Q: An asparagine sits in a loop between a helix and a strand of the target, a Roadblock/LAMTOR2 domain-containing protein from an unclassified Aquimarina. The sequences come first.

Target: MSEKTPLQLDKVLEDTGADAALLLDLEGNVISASHVDYEQNIAAMVQMIYAMGSDLSQDLKNGELEQLLVKASAGFFVVNKHGEDAIIVIFSKEVSKIGRCLKMINTL

Starting 71-residue minibinder: SDEVQRERYSPTVPLGPDGTVDVTVELEIRPLPDGSRVTLTMAFRGPPDLSPLDLLNPDFWAELRDRIRAQ

The two are predicted to dock like this:
């Protein structure tokens, strides 16, 4: 059954209804991208923001950051640690997609 | 049973040259045998066209961090 199939971002988008997805390593290098323009620039910024969220968690004397959800009026993105060596990001312009995206990303 | 803990902060943070956003920051802290796992949720209340892509700005996040630390 559950062999670790390589993550396919196009299928993640189909299953969640999200608009864009990005897989990056812990240094901010793009591993894979679906519907992301300027993916290396976006990946670098996401890595920096994830690191800042981790720093905030440590400032507040809490544990390791697993997930960062950023929600605004015109959409959201969710950033998850993926395995030990990667970070996945899902972007959506439709806040109503949050539940589907969280369910998918929490099972990966 | 591990006690899942939640912490909430509501800073107001500069965004852009002239504006601010109100942010609800919630941490869910799930205990683990050798530490804890944190989910960080940030909900931004600003202009109706505020996109999450506008928030891909390291300077904004540094200021957000500082304001939470000051509370």

How does the binder meet that residue, Asn62, and its surroundings?

A: All structures and binding effects here are computational predictions, with no experimental measurements behind them. Binder Glu7 hydrogen-bonds to target Asn62. The binder's fourth strand pairs with the target's backbone from Glu64 to Lys71, and the following loop and helix cover a largely hydrophobic face. Each candidate alters the binder and is compared with the incumbent, the best design so far.

Q: What about Leu55→Ile and Arg65→Ala? The loop leucine grazes target Val70; the helix arginine forms salt bridges with Asp55 and Asp59.

A: The modelled interface holds level, so the incumbent stays. Ile55 packs against target Val70, while Ala65 only brushes Leu56. Those salt bridges may be dispensable, or the isoleucine may compensate.

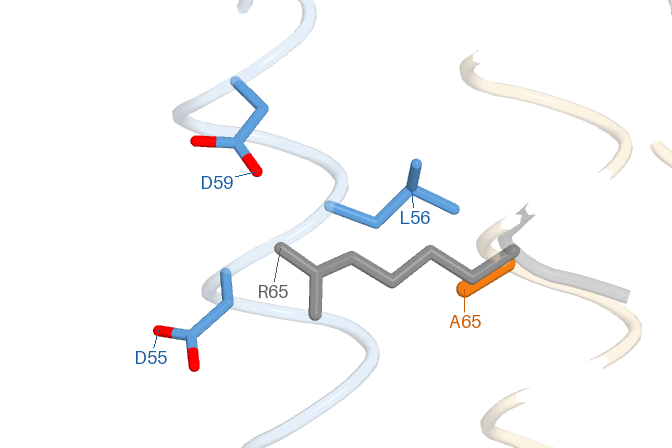
Arg65→Ala near target Asp55, Leu56 and Asp59, with the old side chain gray, the new one orange and target residues blue. Only one of the repeated predictions is pictured each time, with dashes for its possible hydrogen bonds; the text goes by what most predictions agree on, which may be fewer bonds.

Q: And Val38→Ala, Leu40→Lys, Phe44→His and Asn57→Val? The three strand residues touch target Leu65, Leu68 and Val70 respectively; Asn57 skims Ile49.

A: The modelled interface deteriorates sharply, and no reliable binding arrangement emerges. Stripping hydrophobic surface from the pairing strand probably contributes.

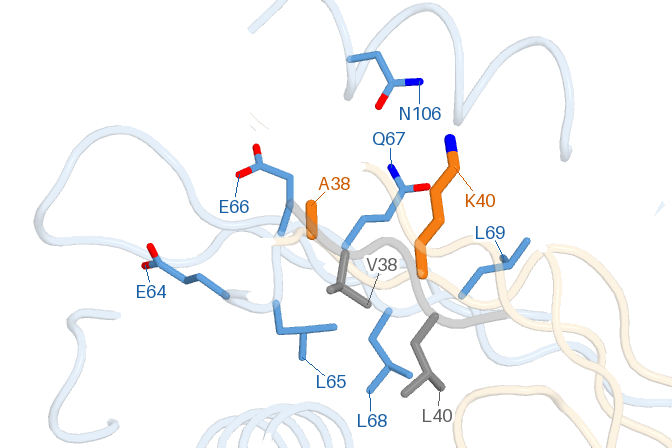
Val38→Ala and Leu40→Lys, overlaid on the incumbent's pose, beside target Glu64 through Leu69.

Q: Val38→Phe with Leu55→Ile? The valine nestles against target Asn62 through Leu65, and the leucine grazes Val70.

A: This is computed to be unfavorable. Phe38 reaches target Ser57 and Lys61, and Ile55 meets Val70 and Phe77, but binder Glu7 and Ile29 exchange Asn62 for Lys61. The ring may be too bulky beside this loop.

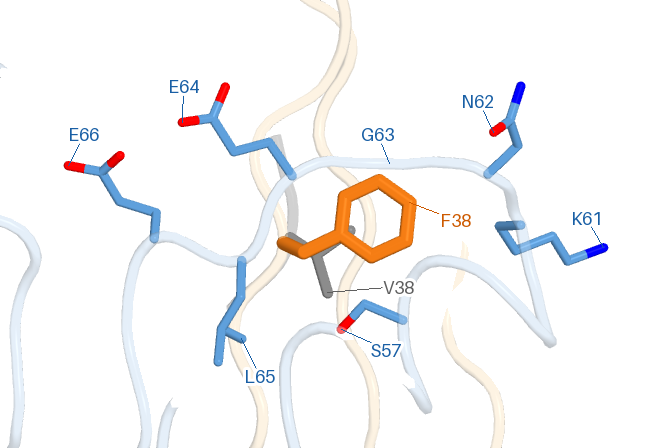
Val38→Phe among target Ser57 and Lys61 through Glu66.

Q: Take Ser36→Ala, Leu53→Ala, Pro58→Val and Arg69→Met, at positions touching target Gly63, Phe91, Met48 and Asp59 respectively.

A: The modelled interface deteriorates. Met69 packs on target Leu56, Asp59 and Leu60, and Val58 keeps Met48. The salt bridge, Ser36's hydrogen bonds and Leu53's contact all vanish, plausibly outweighing the new packing.

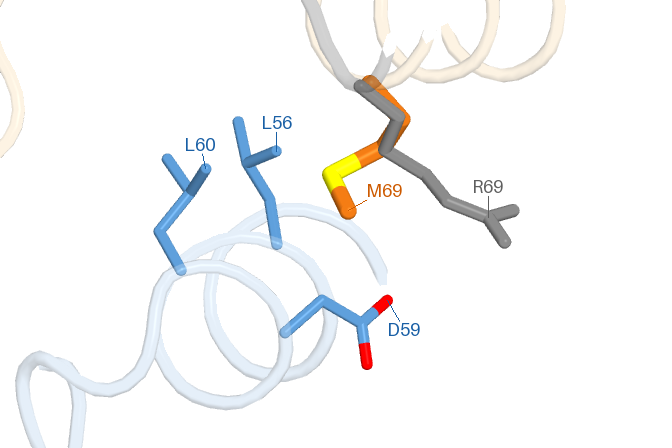
Arg69→Met beside target Leu56, Asp59 and Leu60.

Q: What of Glu7→Pro, Arg37→Pro, Thr39→Ala and Leu53→Gln? Their target partners are Asn62, Glu66, Gln67 and Phe91, in that order.

A: The set is computed to be unfavorable. Pro37 touches target Glu64 and Glu66, but the other three contacts fade or disappear. Proline, lacking a backbone NH, may also strain the strands.

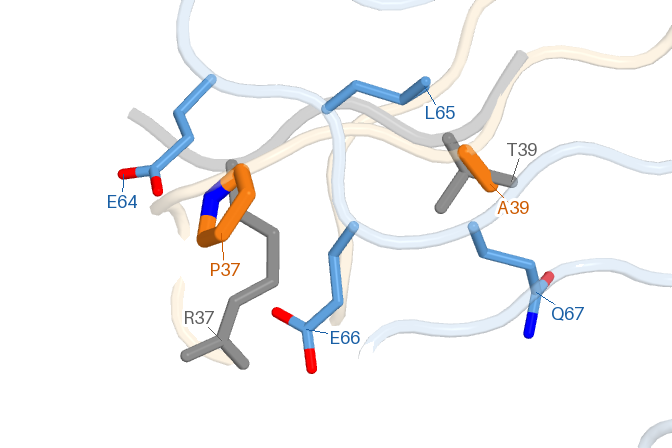
Arg37→Pro and Thr39→Ala opposite target Glu64 through Gln67.

Q: And Glu7→Gln, Arg37→Gln, Phe44→Arg and Pro52→Glu? The first two meet target Asn62 and Glu66; Phe44 covers Val70 and Ala72, and Pro52 lies against Gly75 through Phe77.

A: A large deterioration follows, with the modelled binder's placement left uncertain. Two charges arriving on neighboring nonpolar patches could explain it.

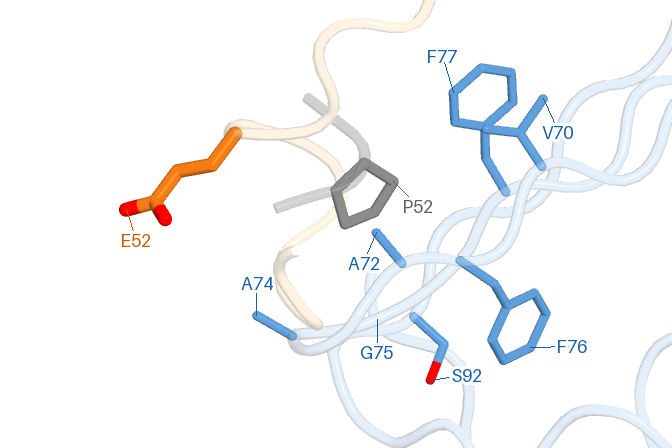
Pro52→Glu, overlaid on the incumbent's pose, near target Gly75, Phe76 and Phe77.

Q: Consider Asp49→Gly, Leu53→Phe, Arg65→Ile and Ile68→Val. Asp49 skims target Ala74, Leu53 touches Phe91, Arg65 pairs with Asp55 and Asp59, and Ile68 covers Leu56 and Leu60.

A: The modelled interface improves, and this becomes the incumbent. Binder Gly49 and Leu50 make backbone hydrogen bonds to target Ser73, Phe53 meets Phe91, and Ile65 and Val68 share Leu56. Glycine's flexibility and nonpolar cover for that leucine may both help, though their contributions cannot be separated.

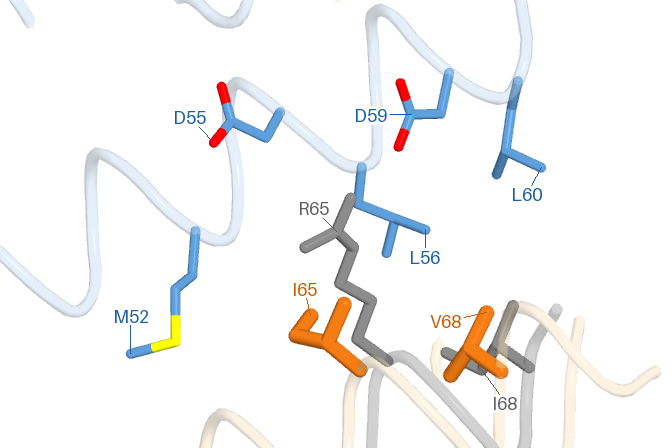
Arg65→Ile and Ile68→Val near target Asp55, Leu56, Asp59 and Leu60.

Q: How about Leu50→Asp and Arg69→Val? The loop leucine rests on target Ala72 and bonds through its backbone to Ser73 and Ala74; the arginine pairs with Asp59.

A: The pair is computed to be strongly unfavorable, leaving no dependable pose. Losing the nonpolar anchor, the salt bridge or both may be responsible.

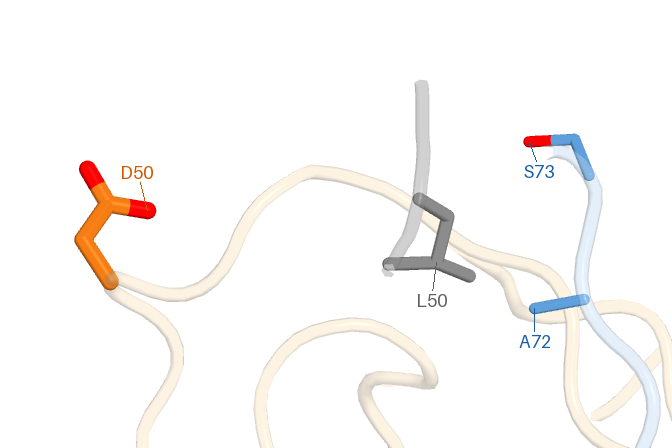
Leu50→Asp, overlaid on the incumbent's pose, beside target Ala72 and Ser73.

Q: Ser36→Asn and Phe44→Asp, at opposite ends of the pairing strand? Their backbones bond to target Glu64 and Lys71, and the ring covers Val70 and Ala72.

A: Here the modelled interface improves, giving a new incumbent. Asn36 hydrogen-bonds to the backbone of target Asn62. Asp44 gives up Val70 but keeps Lys71 and Ala72 and bonds to Ser73's backbone. Either new bond could account for the gain.

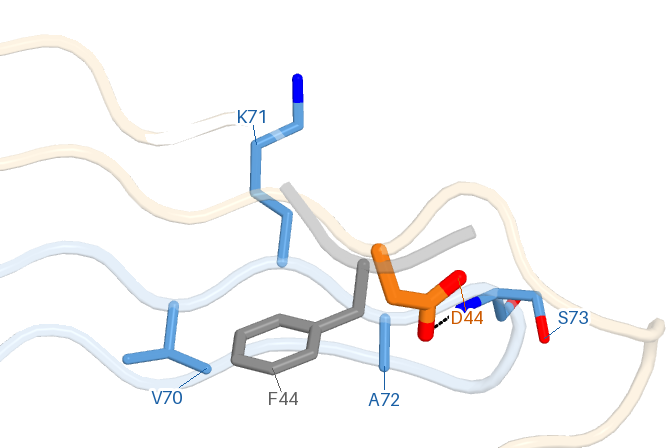
Phe44→Asp beside target Val70 through Ser73.

Q: What about Leu27→Gln with Asp44→Phe? The third-strand leucine now touches target Ser57, and the aspartate bonds to Ser73.

A: This is computed to be favorable and takes over as incumbent. Gln27 hydrogen-bonds to target Asn62, Phe44 regains Val70, and binder Arg30 and Arg37 form salt bridges with Glu66 and Glu64. With the ring restored, the net changes over these two steps are Asn36 and Gln27, suggesting that polar partners suit the Asn62 loop.

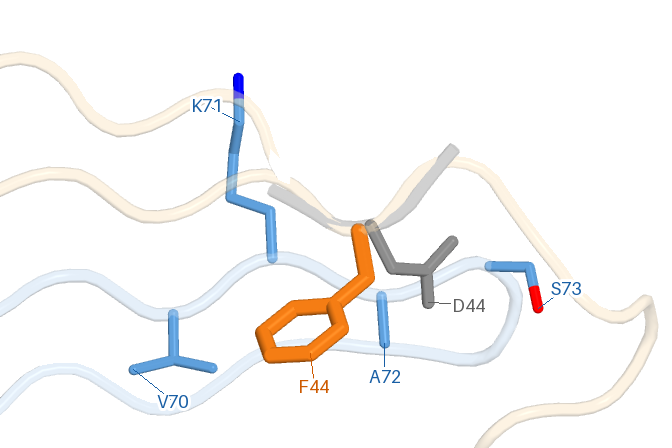
Asp44→Phe beside target Val70 through Ser73.

Q: And Leu40→Phe with Phe44→Leu? Leu40 contacts target Leu65 and Leu68; Phe44 contacts Val70 and Ala72.

A: The modelled interface deteriorates. Phe40 adds target Leu56, but Leu44 retains only its backbone bond, and binder Glu7 releases Asn62. Crowding at position 40 and lost packing at 44 are both plausible causes.

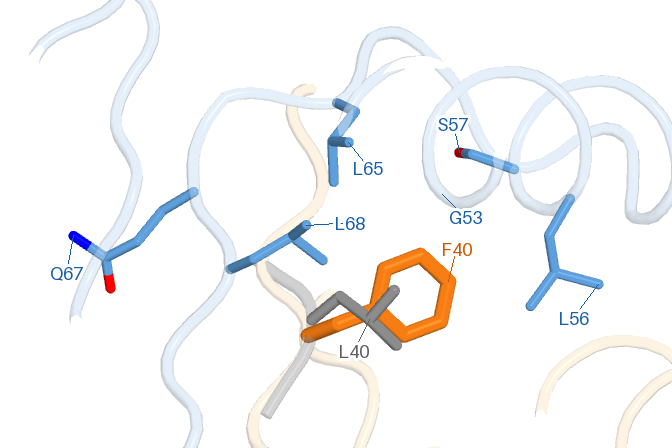
Leu40→Phe among target Leu56, Leu65 and Leu68.

Q: Leu50→Phe and Arg69→Thr, where the leucine lies along target Ala72 through Ala74 and the arginine pairs with Asp59?

A: The deterioration in the modelled interface is large. Phe50 has no stable contact, neighboring backbone bonds to target Ser73 disappear, and Thr69 only grazes Asp59. The ring may not fit the loop, and threonine cannot replace the charge.

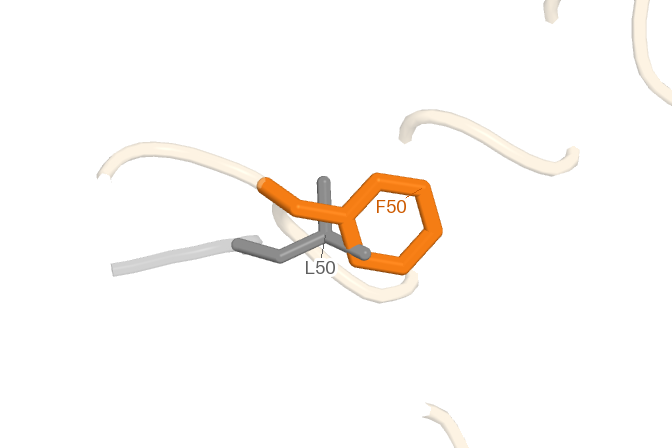
Leu50→Phe, with the old binder overlaid on the new pose and no target residue near enough to draw.

Q: What of Glu7→Pro, Val38→Leu, Pro52→Gly and Leu55→Val? Glu7 and Val38 engage the target's Asn62 loop, Pro52 meets Gly75 through Phe77, and Leu55 grazes Val70.

A: Together they are computed to be highly unfavorable. Binder positions 7 and 36 lose their bonds to Asn62, Leu38 stops packing on target Gly63 and Glu64, and Gly52 and Val55 make only glancing contact. Both ends of the interface seem to loosen.

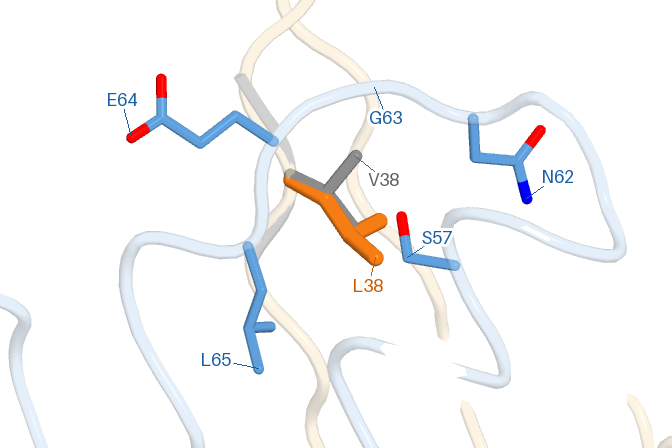
Val38→Leu beside target Ser57 and Asn62 through Leu65.

Q: Then Pro52→Val and Pro58→Phe? One proline contacts target Gly75 through Phe77, the other Met45 and Met48.

A: The modelled interface deteriorates. Val52 keeps the same partners, while Phe58 trades target Met45 for Met52. Binder Pro47 loses Ser73 and Trp61 loses Leu68, hinting that proline's rigidity positions its neighbors.

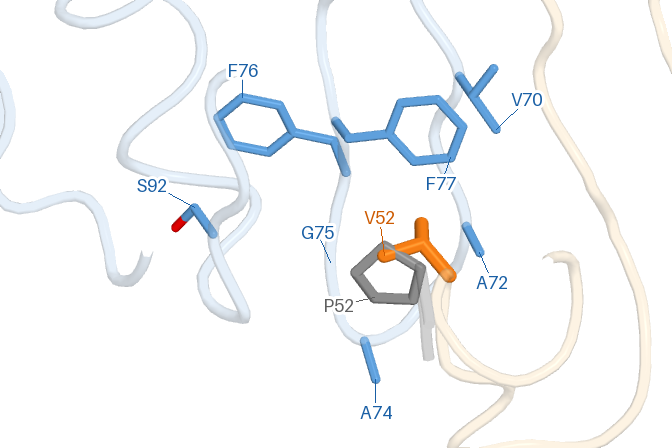
Pro52→Val against target Gly75, Phe76 and Phe77.

Q: And Arg37→Asn, Thr41→Tyr, Ser51→Trp and Pro52→Ile? Arg37 pairs with target Glu64, Thr41 touches Leu69, Ser51 skims Ala74, and Pro52 meets Gly75 through Phe77.

A: This is computed to be very unfavorable. Tyr41 keeps target Leu69, Trp51 reaches Lys93, and Ile52 shifts from Gly75 toward Phe91. The salt bridges to Glu64 and Glu66 disappear, as does one bond to Ser73; added bulk apparently cannot make up for them.

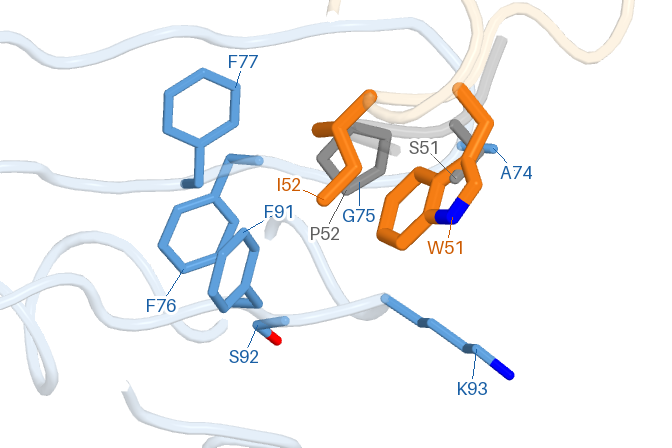
Pro52→Ile and Ser51→Trp near target Ala74 through Phe77, Phe91 and Lys93.

Q: Consider Thr39→Gln, Leu40→Val, Leu50→Thr and Ser51→Val, at positions touching target Gln67, Leu68, Ala72 and, faintly, Ala74.

A: The modelled interface deteriorates steeply. Yet those contacts persist, and Gln39 adds a hydrogen bond to target Glu66. The contacts do not explain this result.

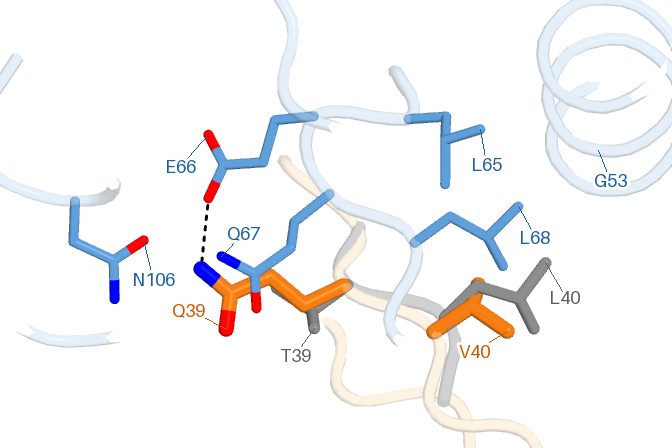
Leu40→Val and Thr39→Gln beside target Leu65 through Leu68.

Q: How about Thr41→Met, Leu55→Ile, Pro58→Val and Trp61→Leu? The first three touch target Leu69, Val70 (lightly) and Met48; the tryptophan spans Ile49, Met52, Leu68 and Val70.

A: The combination is computed to be unfavorable. The first three keep or extend their packing, but Leu61 reaches only target Ile49. Losing the broad ring that bridges the target's helix and strand is a likely cost.

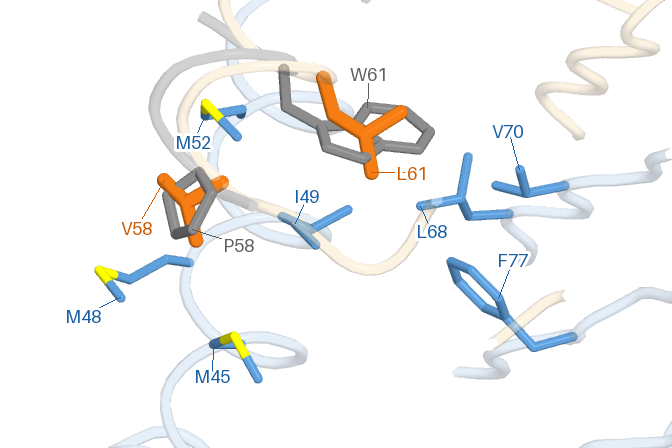
Trp61→Leu and Pro58→Val near target Met48, Ile49, Met52, Leu68 and Val70.

Q: And Leu40→Phe, Pro48→Leu, Leu50→Gly and Ile65→Val? These positions meet target Leu68, Ser73 (faintly), Ala72 and Leu56.

A: Again the modelled interface deteriorates. Phe40 adds target Leu56 and Ser57, Val65 adds Met52, and Leu48 brushes Ala72, but Gly50 loses its packing and backbone bonds. Binder Glu7 releases Asn62, as it did with Phe40 before, so the ring may disturb that loop.

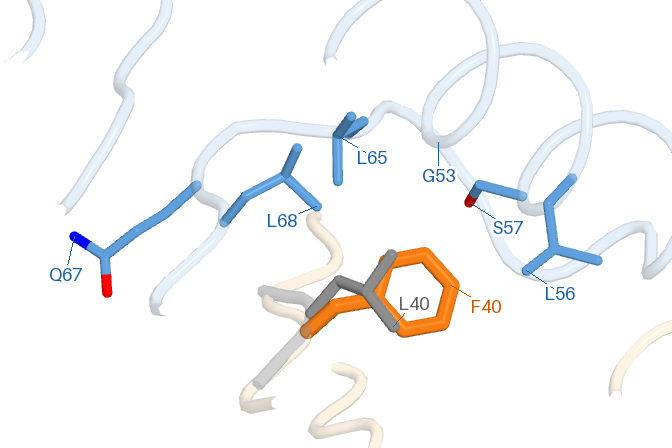
Leu40→Phe among target Leu56, Ser57, Leu65 and Leu68.

Q: Which design is best overall?

A: The incumbent carrying Leu27→Gln, Ser36→Asn, Asp49→Gly, Leu53→Phe, Arg65→Ile and Ile68→Val. Its modelled interface improves greatly on the start and is predicted with confidence.

Final binder: SDEVQRERYSPTVPLGPDGTVDVTVEQEIRPLPDGNRVTLTMAFRGPPGLSPFDLLNPDFWAELIDRVRAQ

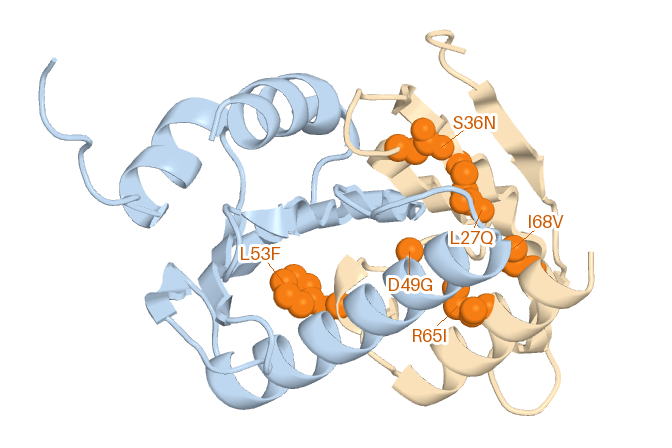
The final complex, with the target pale blue, the binder pale orange and side chains that differ from the start as orange spheres.

Q: What does this target want from a binder?

A: The predictions favor a paired strand with compact Val38 and medium-sized Leu40 as hydrophobic anchors, ending in Phe44, although aspartate is tolerated there. They favor polar Glu7, Gln27 and Asn36 around target Asn62, and binder arginines at 30, 37 and 69 facing target Glu66, Glu64 and Asp59.

In the binder's loop, they favor flexible Gly49, aliphatic Leu50, rigid Pro52 and aromatic Phe53. In its helix, they favor Pro58, the broad ring of Trp61, and nonpolar Ile65 and Val68 over target Leu56.

They argue against resizing binder residues 38 and 40, replacing Leu50 or Pro52, shrinking Trp61, or putting prolines in the strands. These lessons are inferences from grouped substitutions, and extra contacts alone do not ensure better predicted binding.